Fitting a minibinder to the human phosphatase PTPMT1

A tryptophan on a loop, with arginines and leucines for neighbors, marked the binding site on our target, human phosphatidylglycerophosphatase and protein-tyrosine phosphatase 1. All the structures and binding effects here were computed rather than measured, and they may be mistaken.

The target sequence was: KVPGRAHRDWYHRIDPTVLLGALPLRSLTRQLVQDENVRGVITMNEEYETRFLCNSSQEWKRLGVEQLRLSTVDMTGIPTLDNLQKGVQFALKYQSLGQCVYVHCKAGRSRSATMVAAYLIQVHKWSPEEAVRAIAKIRSYIHIRPGQLDVLKEFHKQITARATKDGTFVISKT

The starting binder, 87 residues long, was: SIIKKEFKKQFKKNGDDADGMAESEYDMLLDEFEEIDDPEEKFMFLVGVFKYFFPGIPDPEEFVEKLIERAEGDEEDKEFIRLLRRR

Co-folded model of the target and the binder:
């Protein structure tokens, strides 16, 4: 192979709650809100990256959509552990409401894929590698950098240590 | 059109970059550009695209201004350019 260069979808649904994609162009607003049931948006971009290309926080709010901005420097692309925790809690809130979250950066390949991987680690108790692999099966051209994988490993370690120490982390039963 | 040709030119320059986008994704940016009616918003969208999706352009606003000058008289873009210039 010739990997995914010929056609790439703007976004993909990763699970019942979370979508992963590139900048949510204004023309996609109706599709995301009405067809995909998006009520939360996690924006990994710095503010200057999205001006004039996407809905502002106020524009999203008027549409009934909450925006959480987890600004991550484009060049390094490594979200902080605090930002991963905030994004996961945000996504879990919308999961509990039966609503969806659109997670994005510029191209939906690196910063936002890292964020979605953290969510999958939390939800499935997967290793970082399992979470990344699961995303890549759906959106094959994601690109998780070594530093991004390192922060996911630390996030997984904290989740595991917290569950052991507190015994309070409730595991969902099927 | 000259604007479409410039999108294609920049796509080729950036297409093999790890952070680059596929042709279908650049087509989405073009479609979004074509759907914008307000000429000021359309201009600012172009600036945003050339600034953030096509790295290596030193002064994207100046680049887009010059691109619009080159595109004067282009059949597909002449109404947008006419409306923009009346400001």
């Amino acid at each position: 192979k010739v990997p995914g260069r010929a056609h790439r979808d703007w976004y993909h649904r990763i699970d019942p709650t979370v979508l992963l994609g590139a900048l949510p162009l204004r023309s996609l607003t109706r599709q995301l809100v009405q067809d995909e049931n998006v009520r939360g948006v996690i924006t990994m971009n710095e503010e200057y990256e999205t001006r004039f290309l996407c809905n502002s926080s106020q524009e999203w709010k008027r549409l009934g959509v909450e925006q959480l901005r987890l600004s991550t420097v484009d060049m390094t692309g490594i979200p902080t552990l605090d930002n991963l925790q905030k994004g996961v809690q945000f996504a879990l809130k919308y999961q509990s409401l039966g609503q969806c979250v659109y997670v994005h950066c510029k191209a939906g390949r690196s910063r936002s894929a890292t964020m979605v991987a953290a969510y999958l680690i939390q939800v499935h108790k997967w290793s970082p590698e399992e979470a990344v692999r699961a995303i890549a099966k759906i959106r094959s051209y994601i690109h998780i950098r070594p530093g991004q994988l390192d922060v996911l490993k630390e996030f997984h370690k904290q989740i595991t240590a917290r569950a052991t120490k507190d015994g309070t982390f409730v595991i969902s039963k099927t | 059109s000259i604007i479409k040709k410039e999108f294609k030119k920049q796509f080729k320059k950036n297409g093999d970059d790890a952070d680059g986008m596929a042709e279908s994704e650049y087509d989405m940016l073009l479609d979004e550009f074509e759907e914008i009616d307000d000429p000021e918003e359309k201009f600012m969208f172009l600036v945003g695209v050339f600034k953030y999706f096509f790295p290596g352009i030193p002064d994207p606003e100046e680049f887009v201004e010059k691109l619009i000058e080159r595109a004067e008289g282009d059949e597909e873009d002449k109404e947008f350019i006419r409306l923009l210039r009346r400001r």

At the outset, the binder's second helix laid Met21, Glu25, Met28 and Leu29 against that tryptophan, Trp10. Its third helix met target Leu23, Tyr48, Phe52 and Leu53. Every mutation was made in the binder, and each variant was built on and compared with the current lead, the best design up to that point.

The first variant, D19K/E25F, ranked far lower than the start. In helix 2, Asp19 had grazed target Lys106 and Arg109, while Glu25 had formed a salt bridge with target Arg8. No reliable pose emerged. A lysine among positive charges or a bulky ring beside the tryptophan could have been responsible.

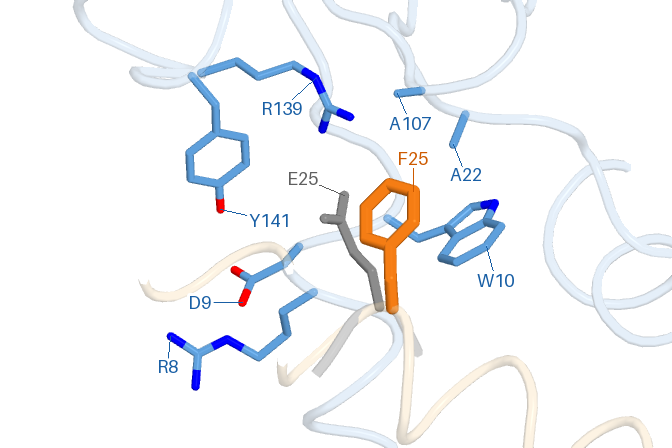
E25F is shown with the old side chain in gray, the new one in orange, and target residues, including Arg8 and Trp10, in blue. In every panel, a dashed line is a polar contact in that particular model; the text goes by what most predictions agree on, which may be fewer bonds.

E32L/F53Y was predicted to bind much more weakly. Glu32 in helix 2 had hydrogen-bonded to the target backbone at Arg26 and Ser27, and to the serine's side chain. Phe53 in helix 3 had rested against target Leu23 and Lys106. Leucine's side chain cannot make those bonds, but with two mutations and an uncertain pose, the cause stayed open.

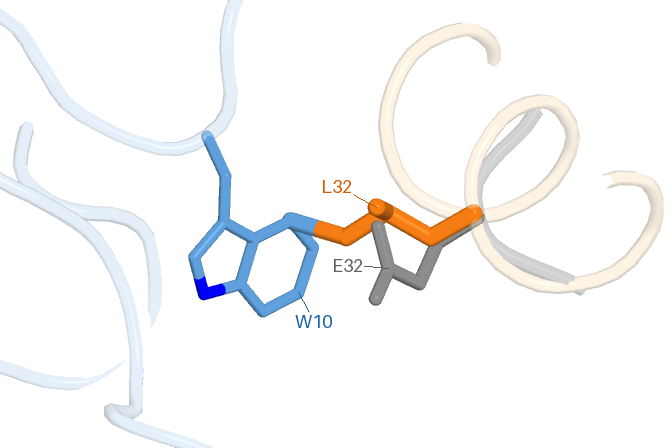
E32L appears with target Trp10, the old binder overlaid on the new pose.

D19E/L29Q was far inferior by the score. Position 19 kept its charge, while Leu29, which had touched target Trp10 and Leu25, turned polar. The binder could not be placed with confidence, perhaps because an amide suited that greasy patch poorly.

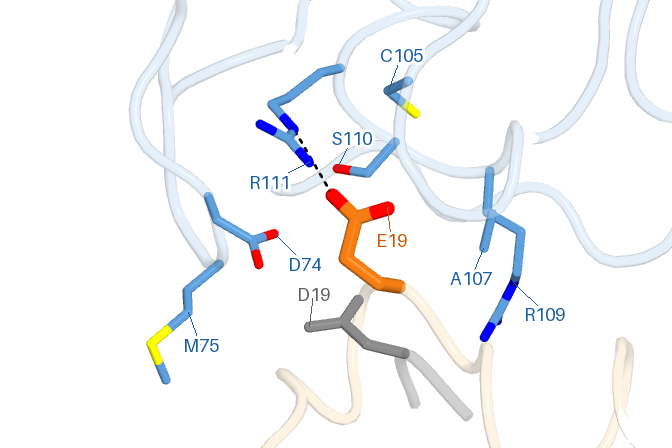
D19E is drawn near target Asp74, Cys105 and Arg109.

On its own, M44E was predicted to be harmful. This helix 3 position lay against target Phe52 before and after, but a carboxylate was presumably a poorer partner for the ring than methionine. Elsewhere, contacts with target Arg5 and His7 disappeared.

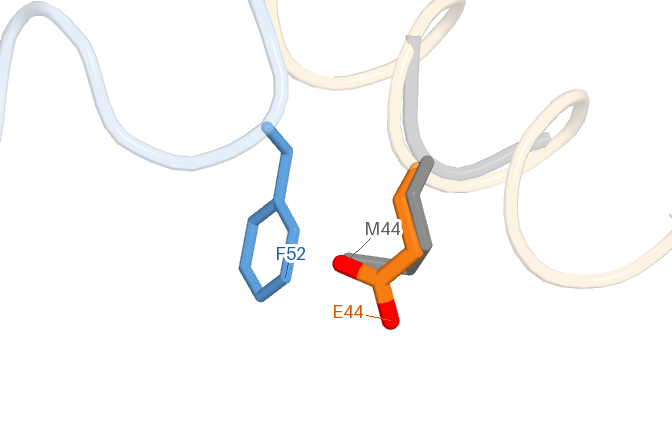
M44E is shown beside target Phe52.

Next came E25Q/F53L, which ranked lower. Gln25 stayed on target Trp10 but traded the Arg8 salt bridge for a hydrogen bond to the backbone of target Ala107. The binder's new Leu53 kept the phenylalanine's partners. The pose shifted, bringing binder Asp19 near target Glu49, a possible source of repulsion.

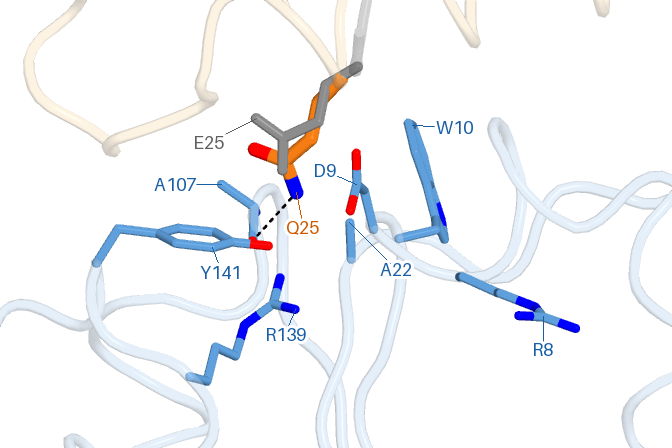
E25Q is seen among target Arg8, Trp10 and Ala107.

F11D/E35S left the ranking about where it was. In helix 1, Asp11 formed a salt bridge and a backbone hydrogen bond with target Arg5, which Phe11 had only brushed. In helix 2, Ser35 gave up a faint contact with target Ser27. The new bonds brought no net gain, and the starting design remained the current lead.

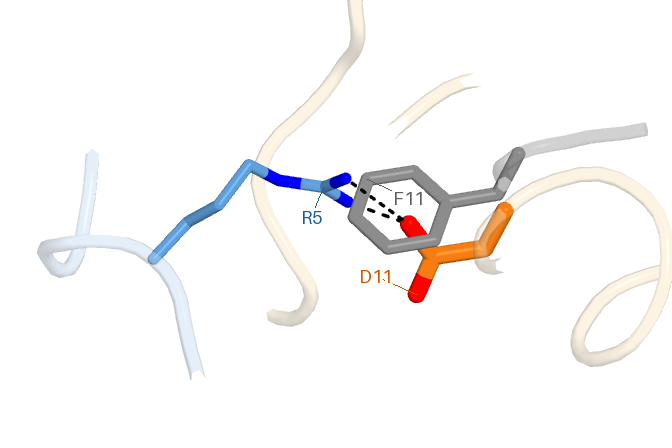
F11D is pictured with target Arg5.

N14Q/G48A was predicted to bind more tightly and became the current lead. Position 14 in helix 1 had no lasting target contact in either form. In helix 3, Ala48 settled against target Leu53, which glycine had hardly reached. Alanine adds a methyl group and favors helices, making it the likelier contributor, although neither mutation was tested alone.

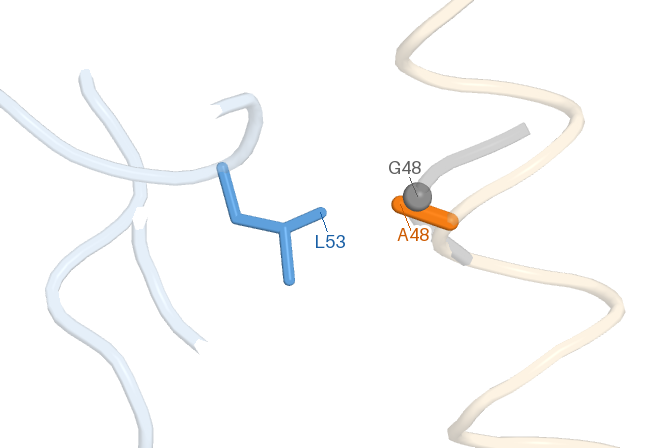
G48A is shown next to target Leu53.

With F45L/F50K, predicted binding became far worse. Both positions lay in helix 3, where Phe45 had leaned on target Leu53 and Phe50 had no persistent target partner. No dependable pose was found. The lysine may have disturbed the binder's own packing, but this pair could not separate the two effects.

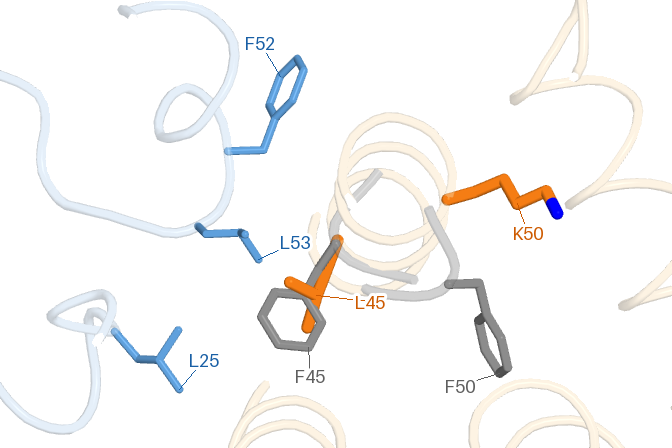
F45L/F50K appears with target Leu25, Phe52 and Leu53.

K66N was predicted to be harmless, but offered no advantage and was not kept. Neither lysine nor asparagine at this helix 4 position engaged the target, which fitted the unchanged rank.

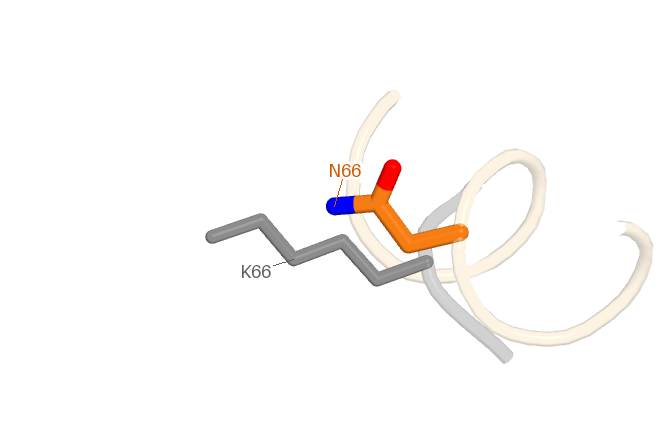
K66N is shown with no target residue close enough to draw.

A18Q/G20T ranked about level with the current lead and was left behind. In the loop before helix 2, Gln18 reached target Arg109, His143 and Arg145, where alanine had made only glancing contacts with the site. Thr20, however, lost glycine's backbone hydrogen bonds to target Arg5 and Arg8. Gain and loss may have cancelled.

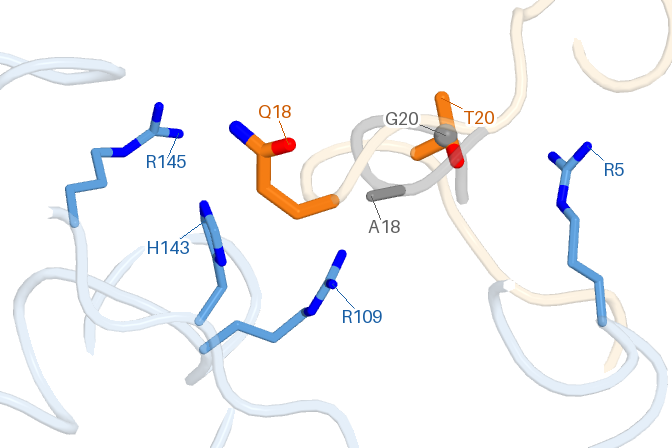
A18Q/G20T is drawn with target Arg5, Arg109, His143 and Arg145, the old binder overlaid on the new pose.

By the score, A22Q/M44D was greatly inferior. Gln22 in helix 2 kept alanine's contact with target Arg8 but lost Arg5, and Asp44 took methionine's place against target Phe52. The pose moved, and binder Gly20 lost its backbone bonds. An acid beside that ring was again a reasonable suspect, though the glutamine may have contributed.

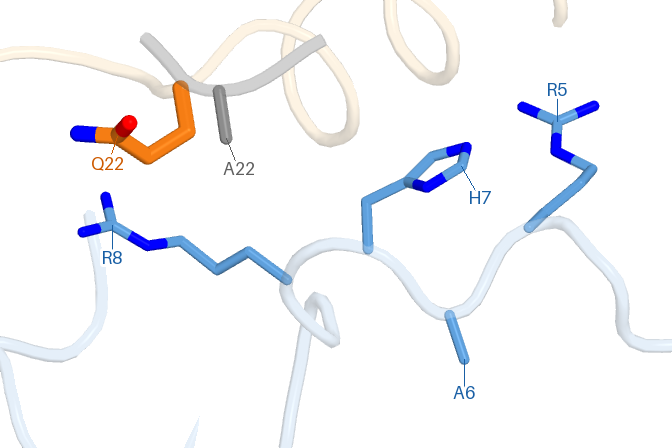
A22Q is seen alongside target Arg5, Ala6, His7 and Arg8.

A22W/E23V, both in helix 2, was predicted to bind worse. Trp22 left target Arg5 and spread across Arg8, Arg109 and Tyr141. Val23 touched target Val2, Arg5 and His7, but lacked glutamate's backbone bond to Arg5. Binder Gly20's bonds vanished too, so the added bulk may have displaced this target loop.

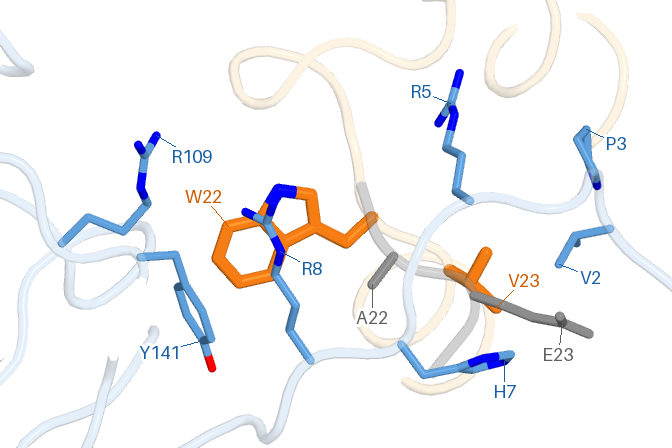
A22W/E23V is shown with target residues including Arg5, His7, Arg8 and Tyr141.

The single mutation E25L ranked higher and was carried into the current lead. The binder's Leu25 kept glutamate's contact with target Trp10 while giving up the salt bridge to Arg8. The pose shifted, and binder Asp16 replaced Asp19 as the partner of target Arg109. A compact hydrocarbon probably suited the indole ring better than a charge did. Phenylalanine and glutamine had each arrived here with a second mutation, so those variants had never shown that glutamate was needed.

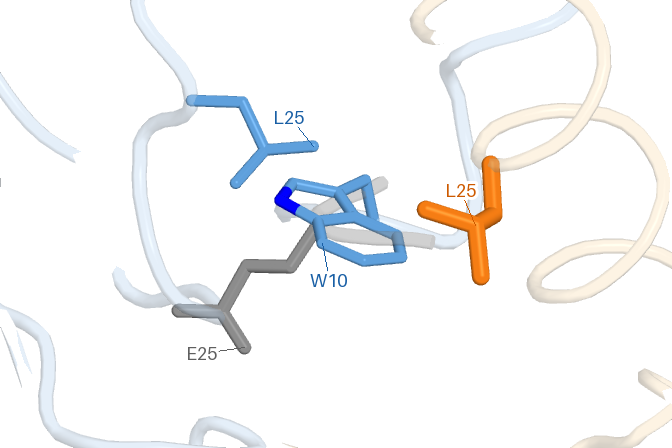
E25L appears with target Trp10 and Leu25, the old binder overlaid on the new pose.

K8R/F45L was slightly superior by the score, and both mutations joined the current lead. Position 8 in helix 1 had no stable target contact before or after. Leu45 only skimmed target Phe52 and Leu53, whereas phenylalanine had pressed on Leu53, and binder Phe53 gained a backbone hydrogen bond to target Lys106. These contacts did not clearly explain the small gain. Still, the result cast suspicion on F50K in the earlier pairing, although the background had changed.

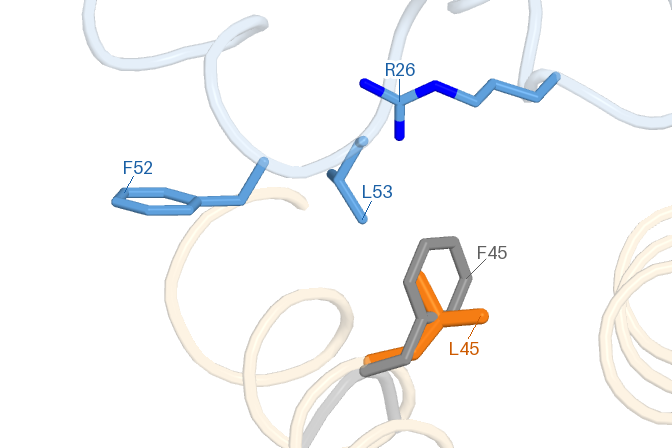
F45L is pictured near target Arg26, Phe52 and Leu53.

M21F made little difference to predicted binding and was not adopted. The ring in helix 2 retained methionine's contacts with target Asp9 and Trp10 and added Ala107 and Tyr141. Touching more of the target did not by itself raise the rank.

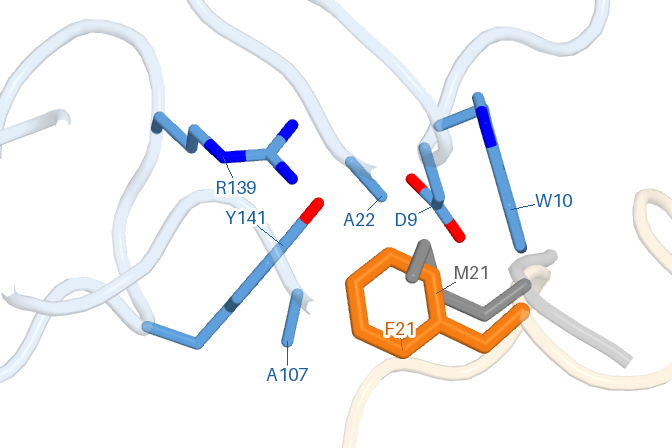
M21F is drawn among target Asp9, Trp10, Ala107 and Tyr141.

V49I ranked about the same as the current lead, which stayed in place. Valine in helix 3 had scarcely met target Leu53, while isoleucine lay against both that residue and target Leu25. Binder Met28 lost its own contact with target Leu25, so one contact may simply have replaced another.

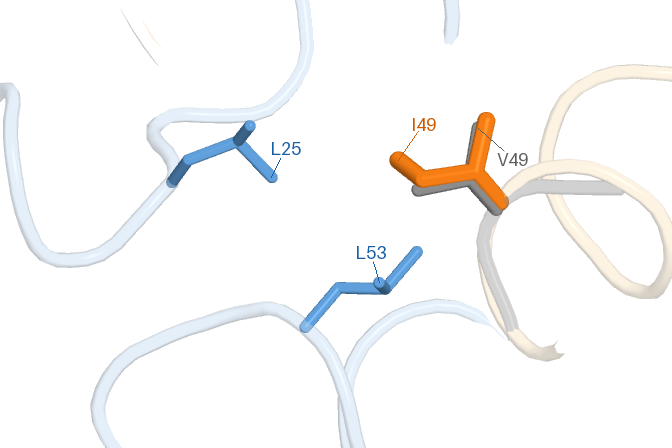
V49I is shown beside target Leu25 and Leu53.

The best design overall thus carried K8R/N14Q/E25L/F45L/G48A. It ranked far higher than the start, and its interface was predicted with confidence.

Its sequence was: SIIKKEFRKQFKKQGDDADGMAESLYDMLLDEFEEIDDPEEKFMLLVAVFKYFFPGIPDPEEFVEKLIERAEGDEEDKEFIRLLRRR

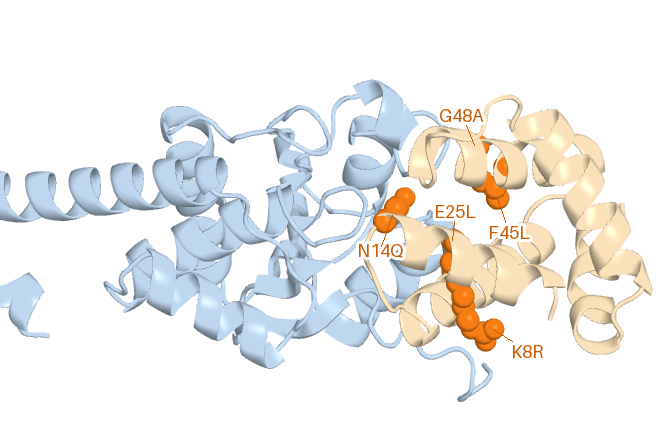
The whole final complex is shown with the target in pale blue, the binder in pale orange, and side chains that differ from the start as orange spheres.

So what did this target want from a binder? The predictions favored a nonpolar cradle for target Trp10, built from binder Phe11, Met21, Leu25, Met28 and Phe53, with the small Ser24 alongside. Leucine at binder position 25 had the clearest support, having been tested alone. In helix 3, the favored design set Ala48 against target Leu53 and the aromatic Tyr52 against target Tyr48 and Phe52. Binder Glu32 supplied a polar anchor at target Arg26 and Ser27.

The predictions disfavored an acid at binder position 44. With less certainty, because the mutations came in pairs, they also argued against a polar residue at 29, leucine at 32, lysine at 50 and large side chains at 22. Extra contacts from binder positions 11, 18, 21 and 49 brought no net benefit, so the predictions favored matching each side chain to the surface it faced over simply reaching more of the target.